The binder covers a surface of O-acetyl-ADP-ribose deacetylase made mostly of loops, where a glycine-rich stretch lies between a group of hydrophobic side chains and a helix bearing an arginine.

The target sequence is: MKIVQGDITRLDVDAIVNAANGQLAPGGGVCGAIHRAAGSDLAEACAKIGGCPTGEARITPGFDLKARYVIHAVGPVWHGGDSGEDEALAACYRNAIALANENGLRSIAFPAISTGIYGFPPERAATLAVEAAGKALAKHPKVERVIFCCFDDVSAKRHRNALAAYRKQP

The starting minibinder, of 65 residues, is: MSEEFKKLFKELYALFKEFLEKYGETPQARRFAKYMAEIAKAGGDDEYYLGLMKELISVLKEMLQ

The predicted pose of the binder on its target:
């Protein structure tokens, strides 16, 4: 697992993950940036899928992106932590990596999921992301590389701290 | 400013007031207020801010259910 700081839409990987909404519609934040960079064919492909439940993921072509595919993962809205939000977030990473493995993809890059308007606490989200991705990598040998693509220094530090803690576990 | 933008922003504002009544001035409420200010400043000419507004409405509806 690797942490980079940068623009996920410019990564040359097999798949990038979109922090998608349940309608799989163009939105704000990283979702908007991915749709803008991929071109309008991405929104058309997403409309044909017809939505995605929280915790699940769907795959589309990357269209005008350098990445070959987009994996659309729908994270939870934060309701205070007692509504299954931790498991739903962990499921996003698990299901996205499983989809990458099923499609023979060797590399996948994640943005932060649910930490924008969905309100998931950022440090908690980074810990869950690293833990869930690490467990999923052990189960899905075709996936060789997971990248956490962080948009700023603060997010990168959170993910580096989470990764260091994960690697210290027995 | 489109009629769709005006209608959605009125809905967003009403939902946010209800959210404040239910949850109070939490860090999440401050984040929502920041996004609403950005949306109001954009004025509906940018499809990405219209999309952000629709997402906020959906999130608030979910939290108020």
């Amino acid at each position: 697992m690797k942490i980079v700081q940068g623009d996920i839409t410019r990564l040359d990987v097999d798949a990038i993950v979109n922090a998608a909404n349940g309608q799989l519609a163009p939105g704000g934040g990283v979702c908007g940036a991915i749709h803008r960079a991929a071109g309008s064919d991405l929104a058309e492909a997403c409309a044909k899928i017809g939505g995605c439940p929280t915790g699940e993921a769907r795959i589309t072509p990357g269209f005008d992106l350098k990445a070959r595919y987009v994996i659309h993962a729908v994270g939870p809205v934060w309701h205070g932590g007692d509504s299954g939000e931790d498991e739903a977030l962990a499921a996003c990473y698990r299901n996205a990596i499983a989809l990458a493995n099923e499609n023979g993809l060797r590399s996948i890059a994640f943005p932060a999921i649910s930490t924008g308007i969905y309100g998931f606490p950022p440090e908690r989200a980074a810990t869950l992301a690293v833990e869930a991705a690490g467990k999923a990598l052990a189960k899905h040998p075709k996936v060789e590389r997971v990248i956490f693509c962080c948009f700023d220094d603060v997010s990168a530090k959170r993910h580096r701290n989470a990764l260091a803690a994960y690697r210290k576990q027995p | 400013m489109s009629e769709e933008f005006k209608k959605l922003f009125k809905e967003l504002y009403a939902l946010f007031k209800e959210f404040l009544e239910k949850y109070g001035e939490t860090p999440q409420a401050r984040r929502f207020a920041k996004y609403m200010a950005e949306i109001a400043k954009a004025g509906g000419d940018d499809e990405y801010y219209l999309g952000l507004m629709k997402e906020l409405i959906s999130v608030l509806k979910e939290m108020l259910q």

The binder meets this surface mainly through its third helix. However plausible, the structures and binding effects described here are computed, not measured. Each step mutates the template, the best binder so far, and mutations are retained only when the variant ranks better.

The first step changes glycine 51 to tyrosine and valine 59 to phenylalanine, both in helix 3. Gly51 grazes the target's Pro26 and Gly27, while Val59 rests against Val77, Ile117 and Tyr118. Predicted affinity falls. The variant has no reliable placement, perhaps because one or both rings crowd the loops.

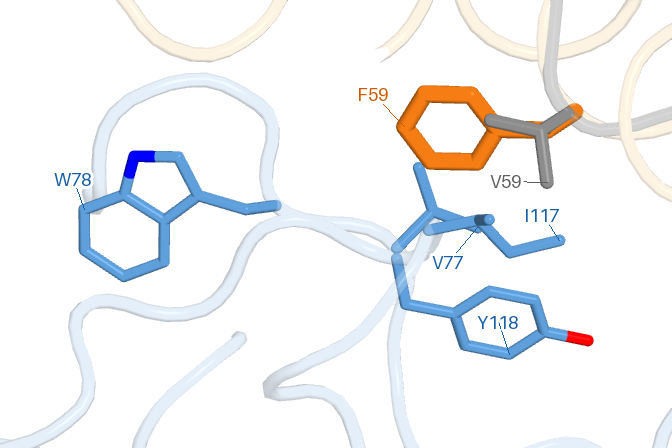
Valine 59 (gray) to phenylalanine (orange), overlaid on the earlier pose, with target Val77, Trp78, Ile117 and Tyr118 in blue. In every panel, a dashed line is a polar contact in that particular model; the text follows the consensus of the predictions, so the two can differ.

Glutamine 28 to methionine, in helix 2, is paired with glutamate 55 to isoleucine, in helix 3. Gln28 only brushes the target, whereas Glu55 contacts target Gly27 and Ile117 and hydrogen-bonds to Asn21 and the Gly28 backbone. The pair ranks worse. No dependable complex emerges, and the two effects cannot be separated.

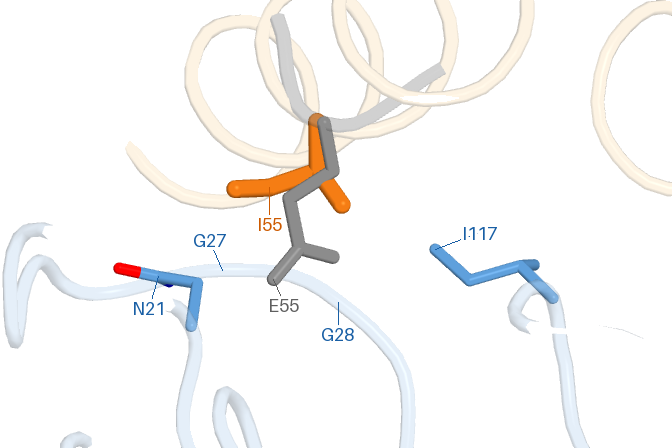
Glutamate 55 to isoleucine, beside target Asn21, Gly27, Gly28 and Ile117.

Lysine 10 to glutamate reverses a charge in helix 1, at a position without lasting target contact. Predicted affinity is essentially unchanged. The glutamate likewise stays out of the interface.

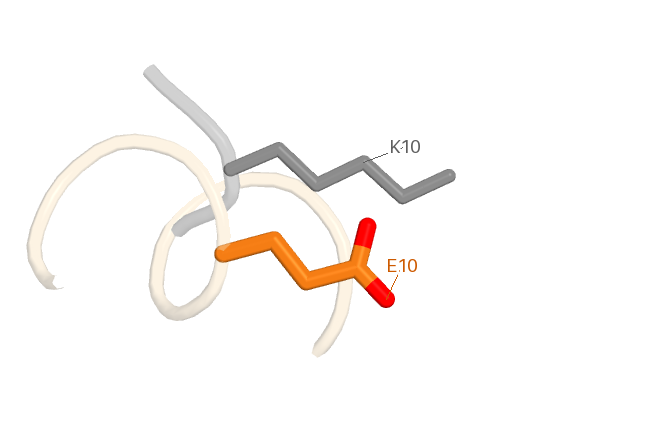
Lysine 10 to glutamate, with no target residue near enough to draw.

Valine 59 to methionine lengthens the side chain facing target Val77, Ile117 and Tyr118. This is predicted to diminish binding. The binder's placement becomes uncertain, suggesting that even a flexible hydrophobic chain can be too long here.

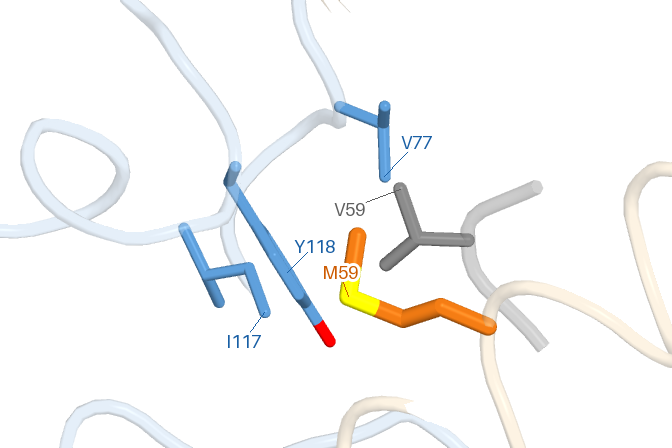
Valine 59 to methionine, among target Val77, Ile117 and Tyr118.

At the same cluster, the next step changes valine 59 to tryptophan. The variant is predicted to bind worse. It finds no convincing pose, probably because the indole needs more room than the loops offer.

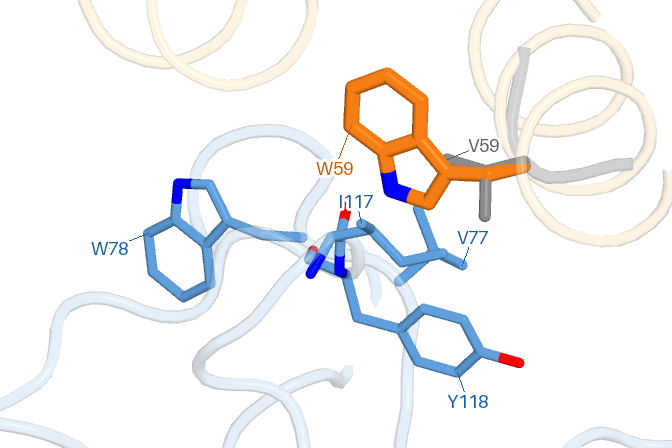
Valine 59 to tryptophan, overlaid on the earlier pose, with target Val77, Trp78, Ile117 and Tyr118.

Glutamate 55 to threonine shortens the residue that hydrogen-bonds to target Asn21 and Gly28. The ranking hardly moves. Threonine keeps only the Ile117 contact, so those bonds may add little net benefit, perhaps because they barely repay stripping water from a carboxylate.

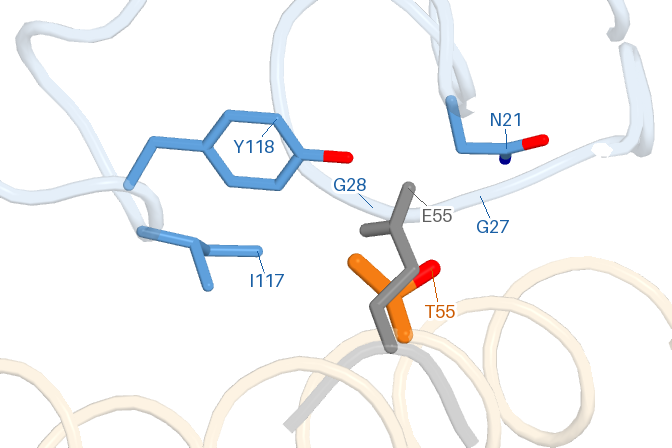
Glutamate 55 to threonine, near target Asn21, Gly27, Gly28 and Ile117.

Tyrosine 48 to glutamate and glycine 51 to arginine come together, early in helix 3. Tyr48 lies against target Gly32 and Arg36, and Gly51 skims Pro26 and Gly27. Predicted affinity stays about level. Glu48 keeps the Gly32 contact and forms a salt bridge with Arg36, Arg51 settles against Pro26 and Gly27, and the binder's Gln28 and Arg31 gain hydrogen bonds to the target backbone. Losing the aromatic ring, and the contact of binder Leu52 with target Gly28, may offset these gains.

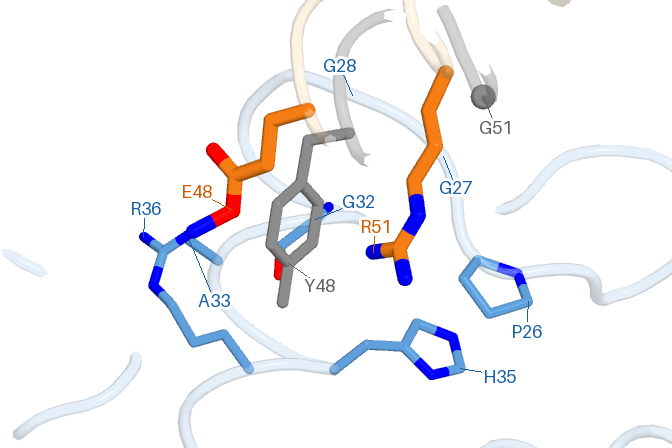
Tyrosine 48 to glutamate and glycine 51 to arginine, with target Pro26, Gly27, Gly32 and Arg36.

Tyrosine 35 to histidine alters a helix 2 residue that leans on target Ile117. Predicted affinity rises, and the variant becomes the template. Histidine preserves the contact, while binder Gln28 gains a hydrogen bond to the Ile117 backbone. The smaller ring may let helix 2 sit more closely against this loop.

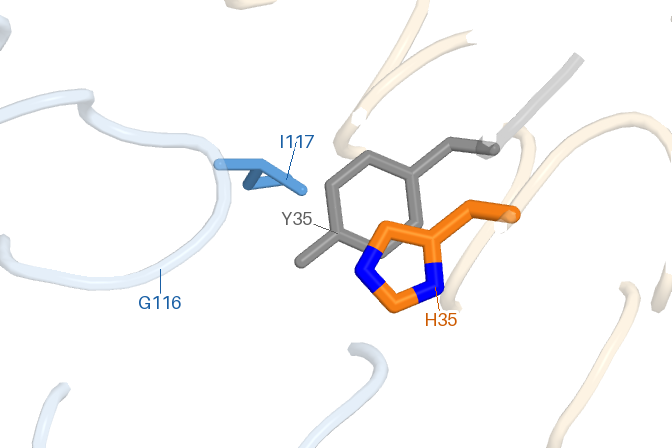
Tyrosine 35 to histidine, beside target Gly116 and Ile117.

The next step combines tyrosine 48 to phenylalanine with leucine 52 to valine, one helical turn along. Tyr48 now touches target Gly28, Gly29, Gly32 and Arg36 and hydrogen-bonds to the Gly29 backbone; Leu52 touches Gly28. The combination ranks worse. Phe48 retains only Gly32 and Arg36, Val52 meets Gly27 and Gly28, and binder Phe32 reaches Ile117. The missing hydroxyl is a plausible cause, although the valine may contribute.

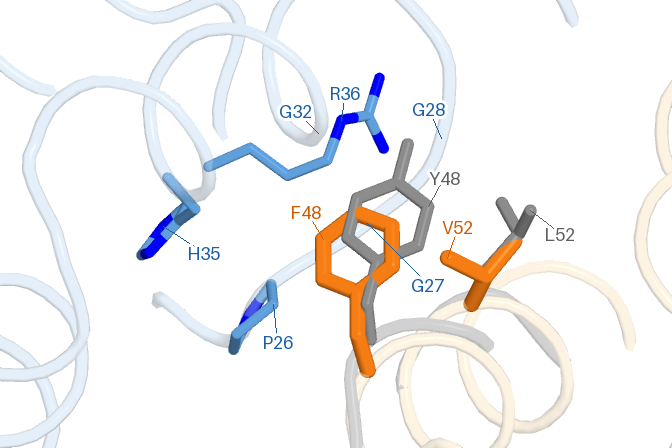
Tyrosine 48 to phenylalanine and leucine 52 to valine, with the old binder overlaid on the new pose, near target Gly27, Gly28, Gly32 and Arg36.

Glutamine 28 to methionine, on its own, replaces an amide that hydrogen-bonds to the target's Ile117 backbone and contacts Gly119. Predicted affinity falls. Methionine makes only glancing contacts, and a new contact between binder Met63 and target His79 apparently does not compensate.

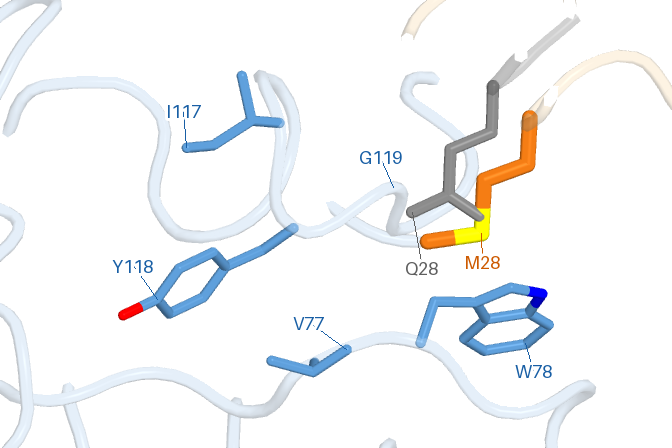
Glutamine 28 to methionine, with target Val77, Trp78, Ile117, Tyr118 and Gly119.

Aspartate 46 to glutamine accompanies leucine 52 to tyrosine. Asp46, in a binder loop, forms a salt bridge with target Arg36, and Leu52 sits against Gly28. The variant is predicted to bind far worse. It cannot be placed with confidence, which could reflect the lost charge pair, a ring pressed against the glycine-rich loop, or both.

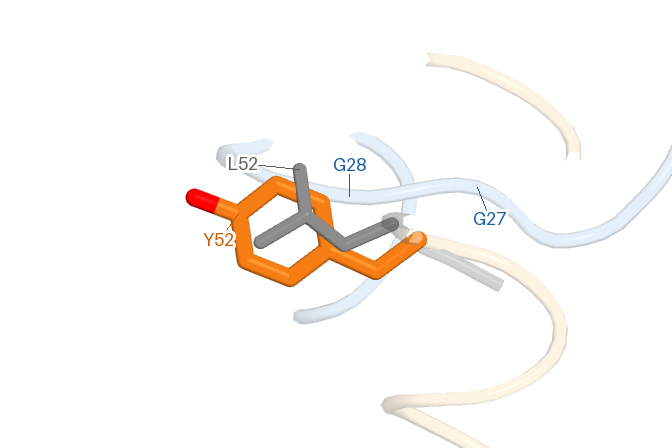
Leucine 52 to tyrosine, facing target Gly27 and Gly28.

Leucine 56 to methionine changes a helix 3 residue in contact with target Ile117. The mutation is predicted to boost binding and joins His35 in the template. Met56 holds the same contact, and binder Phe32 now meets Ile117 too. An unbranched chain may let these residues fit together around the isoleucine.

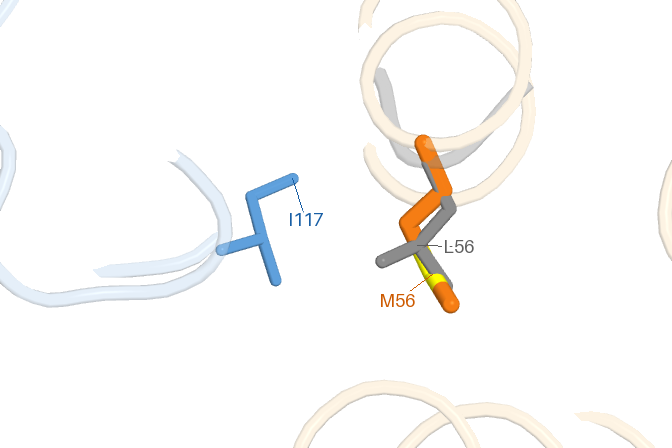
Leucine 56 to methionine, against target Ile117.

Glycine 51 to glutamine adds a side chain where the binder scarcely reaches target Pro26, Gly27 and Gly28. The variant ranks worse. Glutamine lies against Pro26 and Gly27, so the contacts do not explain the decline.

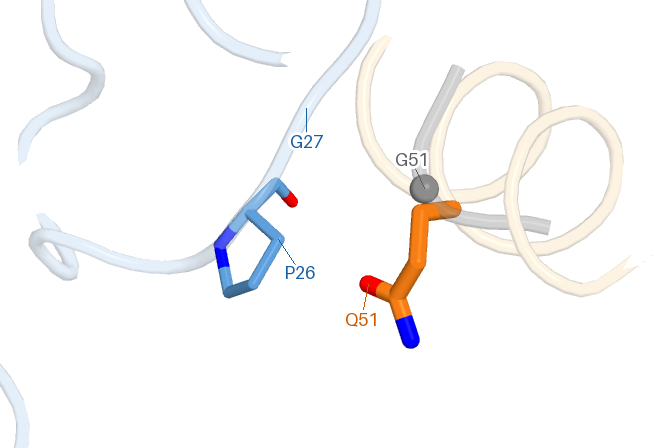
Glycine 51 to glutamine, beside target Pro26 and Gly27.

Phenylalanine 16 to tyrosine, outside the interface in helix 1, is coupled with leucine 52 to methionine, which faces target Gly28. Predicted affinity falls. Tyr16 makes no lasting contact, Met52 still meets Gly28, and binder Glu55 gains target Tyr118, leaving the cause unclear.

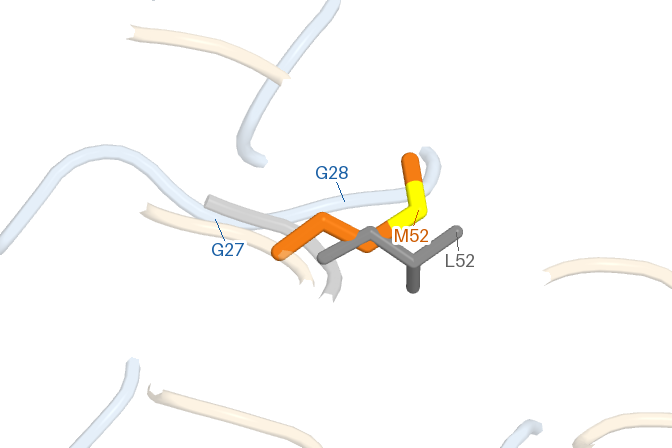
Leucine 52 to methionine, near target Gly27 and Gly28.

Valine 59 to tyrosine returns to the site bounded by target Val77, Ile117 and Tyr118. Here predicted affinity falls steeply. As with every larger residue tried at this position, no reliable pose results, which points to a limit on size.

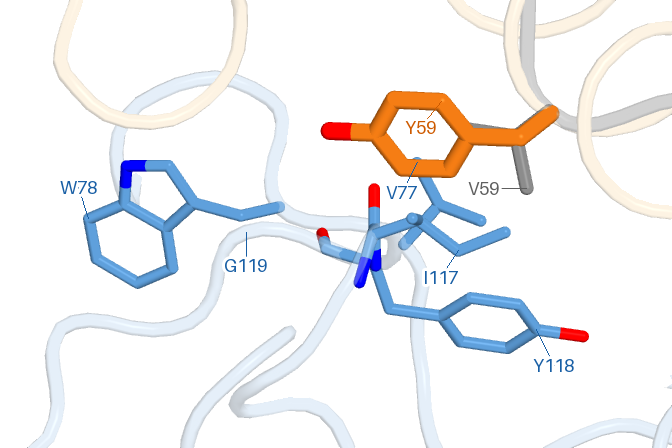
Valine 59 to tyrosine, overlaid on the earlier pose, with target Val77, Trp78, Ile117 and Tyr118.

Phenylalanine 32 to tryptophan enlarges a helix 2 ring resting on target Ile117. The variant ranks far worse. Its position on the target is unresolved; the indole may disturb either the interface or the packing of the binder's own helices.

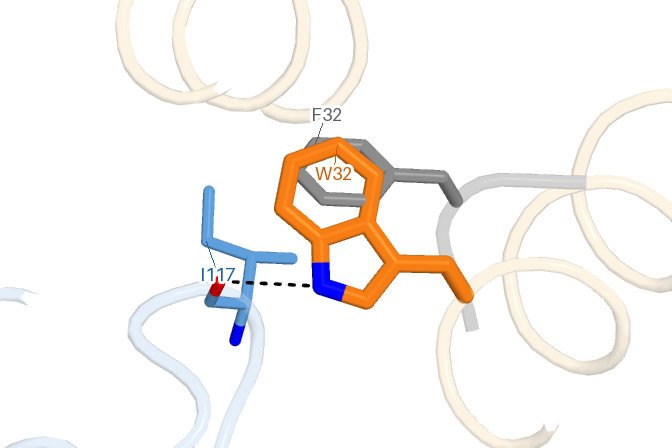
Phenylalanine 32 to tryptophan, next to target Ile117.

Glutamine 28 to methionine recurs on the template containing Met56, where the glutamine still bonds to the target's Ile117 backbone and touches Gly119. Predicted binding is about the same. This time methionine rests on Tyr118, which may make up for the lost bond and suggests that the mutation's effect depends on its surroundings.

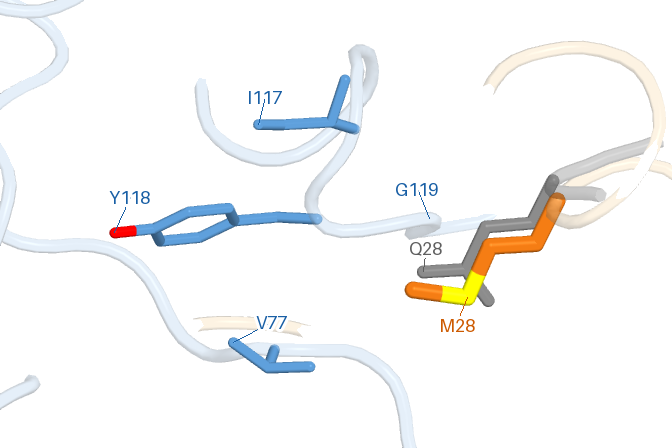
Glutamine 28 to methionine, with target Val77, Ile117, Tyr118 and Gly119.

Methionine 63 to phenylalanine affects the end of helix 3, which touches target Val77. This is predicted to diminish binding greatly. The ring contacts Val77 and His79, and binder His35 regains Ile117, but binder Arg31, Phe32 and Asp46 lose their respective partners Gly116, Ile117 and Arg36. Rigid bulk at one end may shift the whole binder.

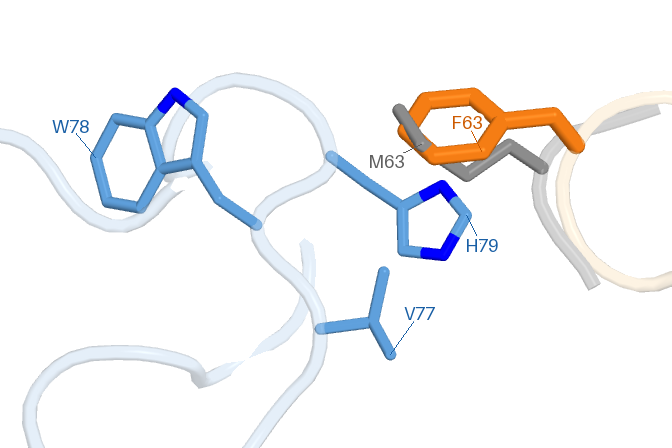
Methionine 63 to phenylalanine, beside target Val77, Trp78 and His79.

Glutamate 47 to glutamine and leucine 52 to asparagine place two amides in helix 3. Glu47 has no persistent target partner, and Leu52 touches target Gly28. Predicted affinity rises, and both mutations are kept. Gln47 stays clear of the target and Asn52 still meets Gly28, so the contacts offer no explanation. A small polar residue may suit the exposed loop backbone, but neither mutation is tested alone.

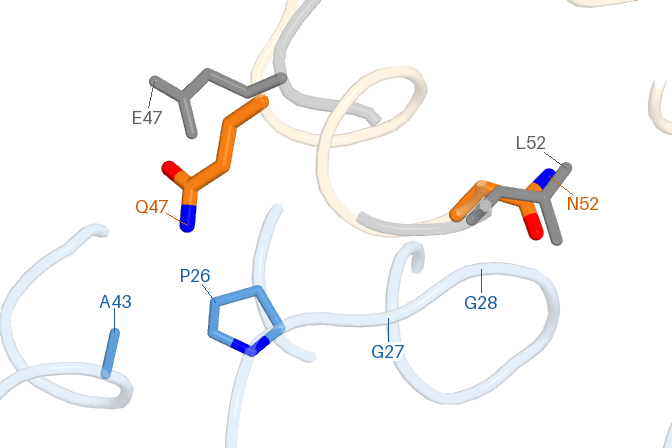
Leucine 52 to asparagine and glutamate 47 to glutamine, with target Pro26, Gly27, Gly28 and Ala43.

This variant, carrying His35, Gln47, Asn52 and Met56, is the best overall. It ranks far better than the starting design, and its interface is predicted with confidence.

Its sequence is: MSEEFKKLFKELYALFKEFLEKYGETPQARRFAKHMAEIAKAGGDDQYYLGNMKEMISVLKEMLQ

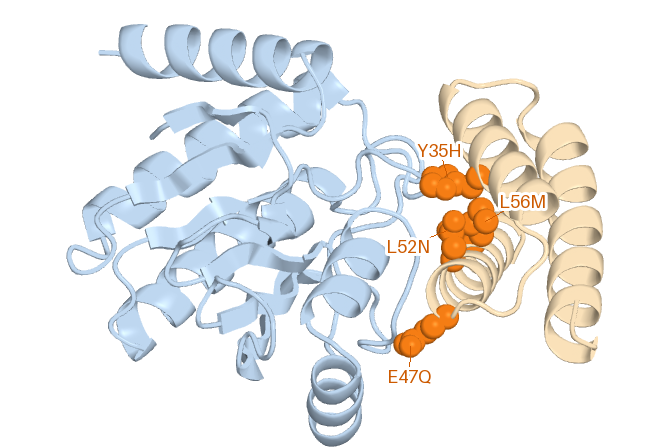
The final complex, with the target in pale blue, the binder in pale orange and the mutated side chains as orange spheres.

The predictions favor a binder that surrounds target Ile117 with closely fitted hydrophobic side chains: phenylalanine at 32, methionine at 56 and a compact valine at 59. Histidine is preferred to tyrosine at 35, though it makes no steady contact in the final model. Along the glycine-rich loop and adjoining helix, the favored binder has tyrosine at 48, asparagine at 52 and aspartate at 46 opposite target Arg36, each judged only through paired mutations. Binder Gln28, Glu55 and Glu62 supply hydrogen bonds, the last to target His79, although the first two can be replaced at little predicted cost in some settings. Above all, the predictions argue against larger residues at 32 and 59, against phenylalanine at 63, and against assuming that added contact, as at 51, improves a design.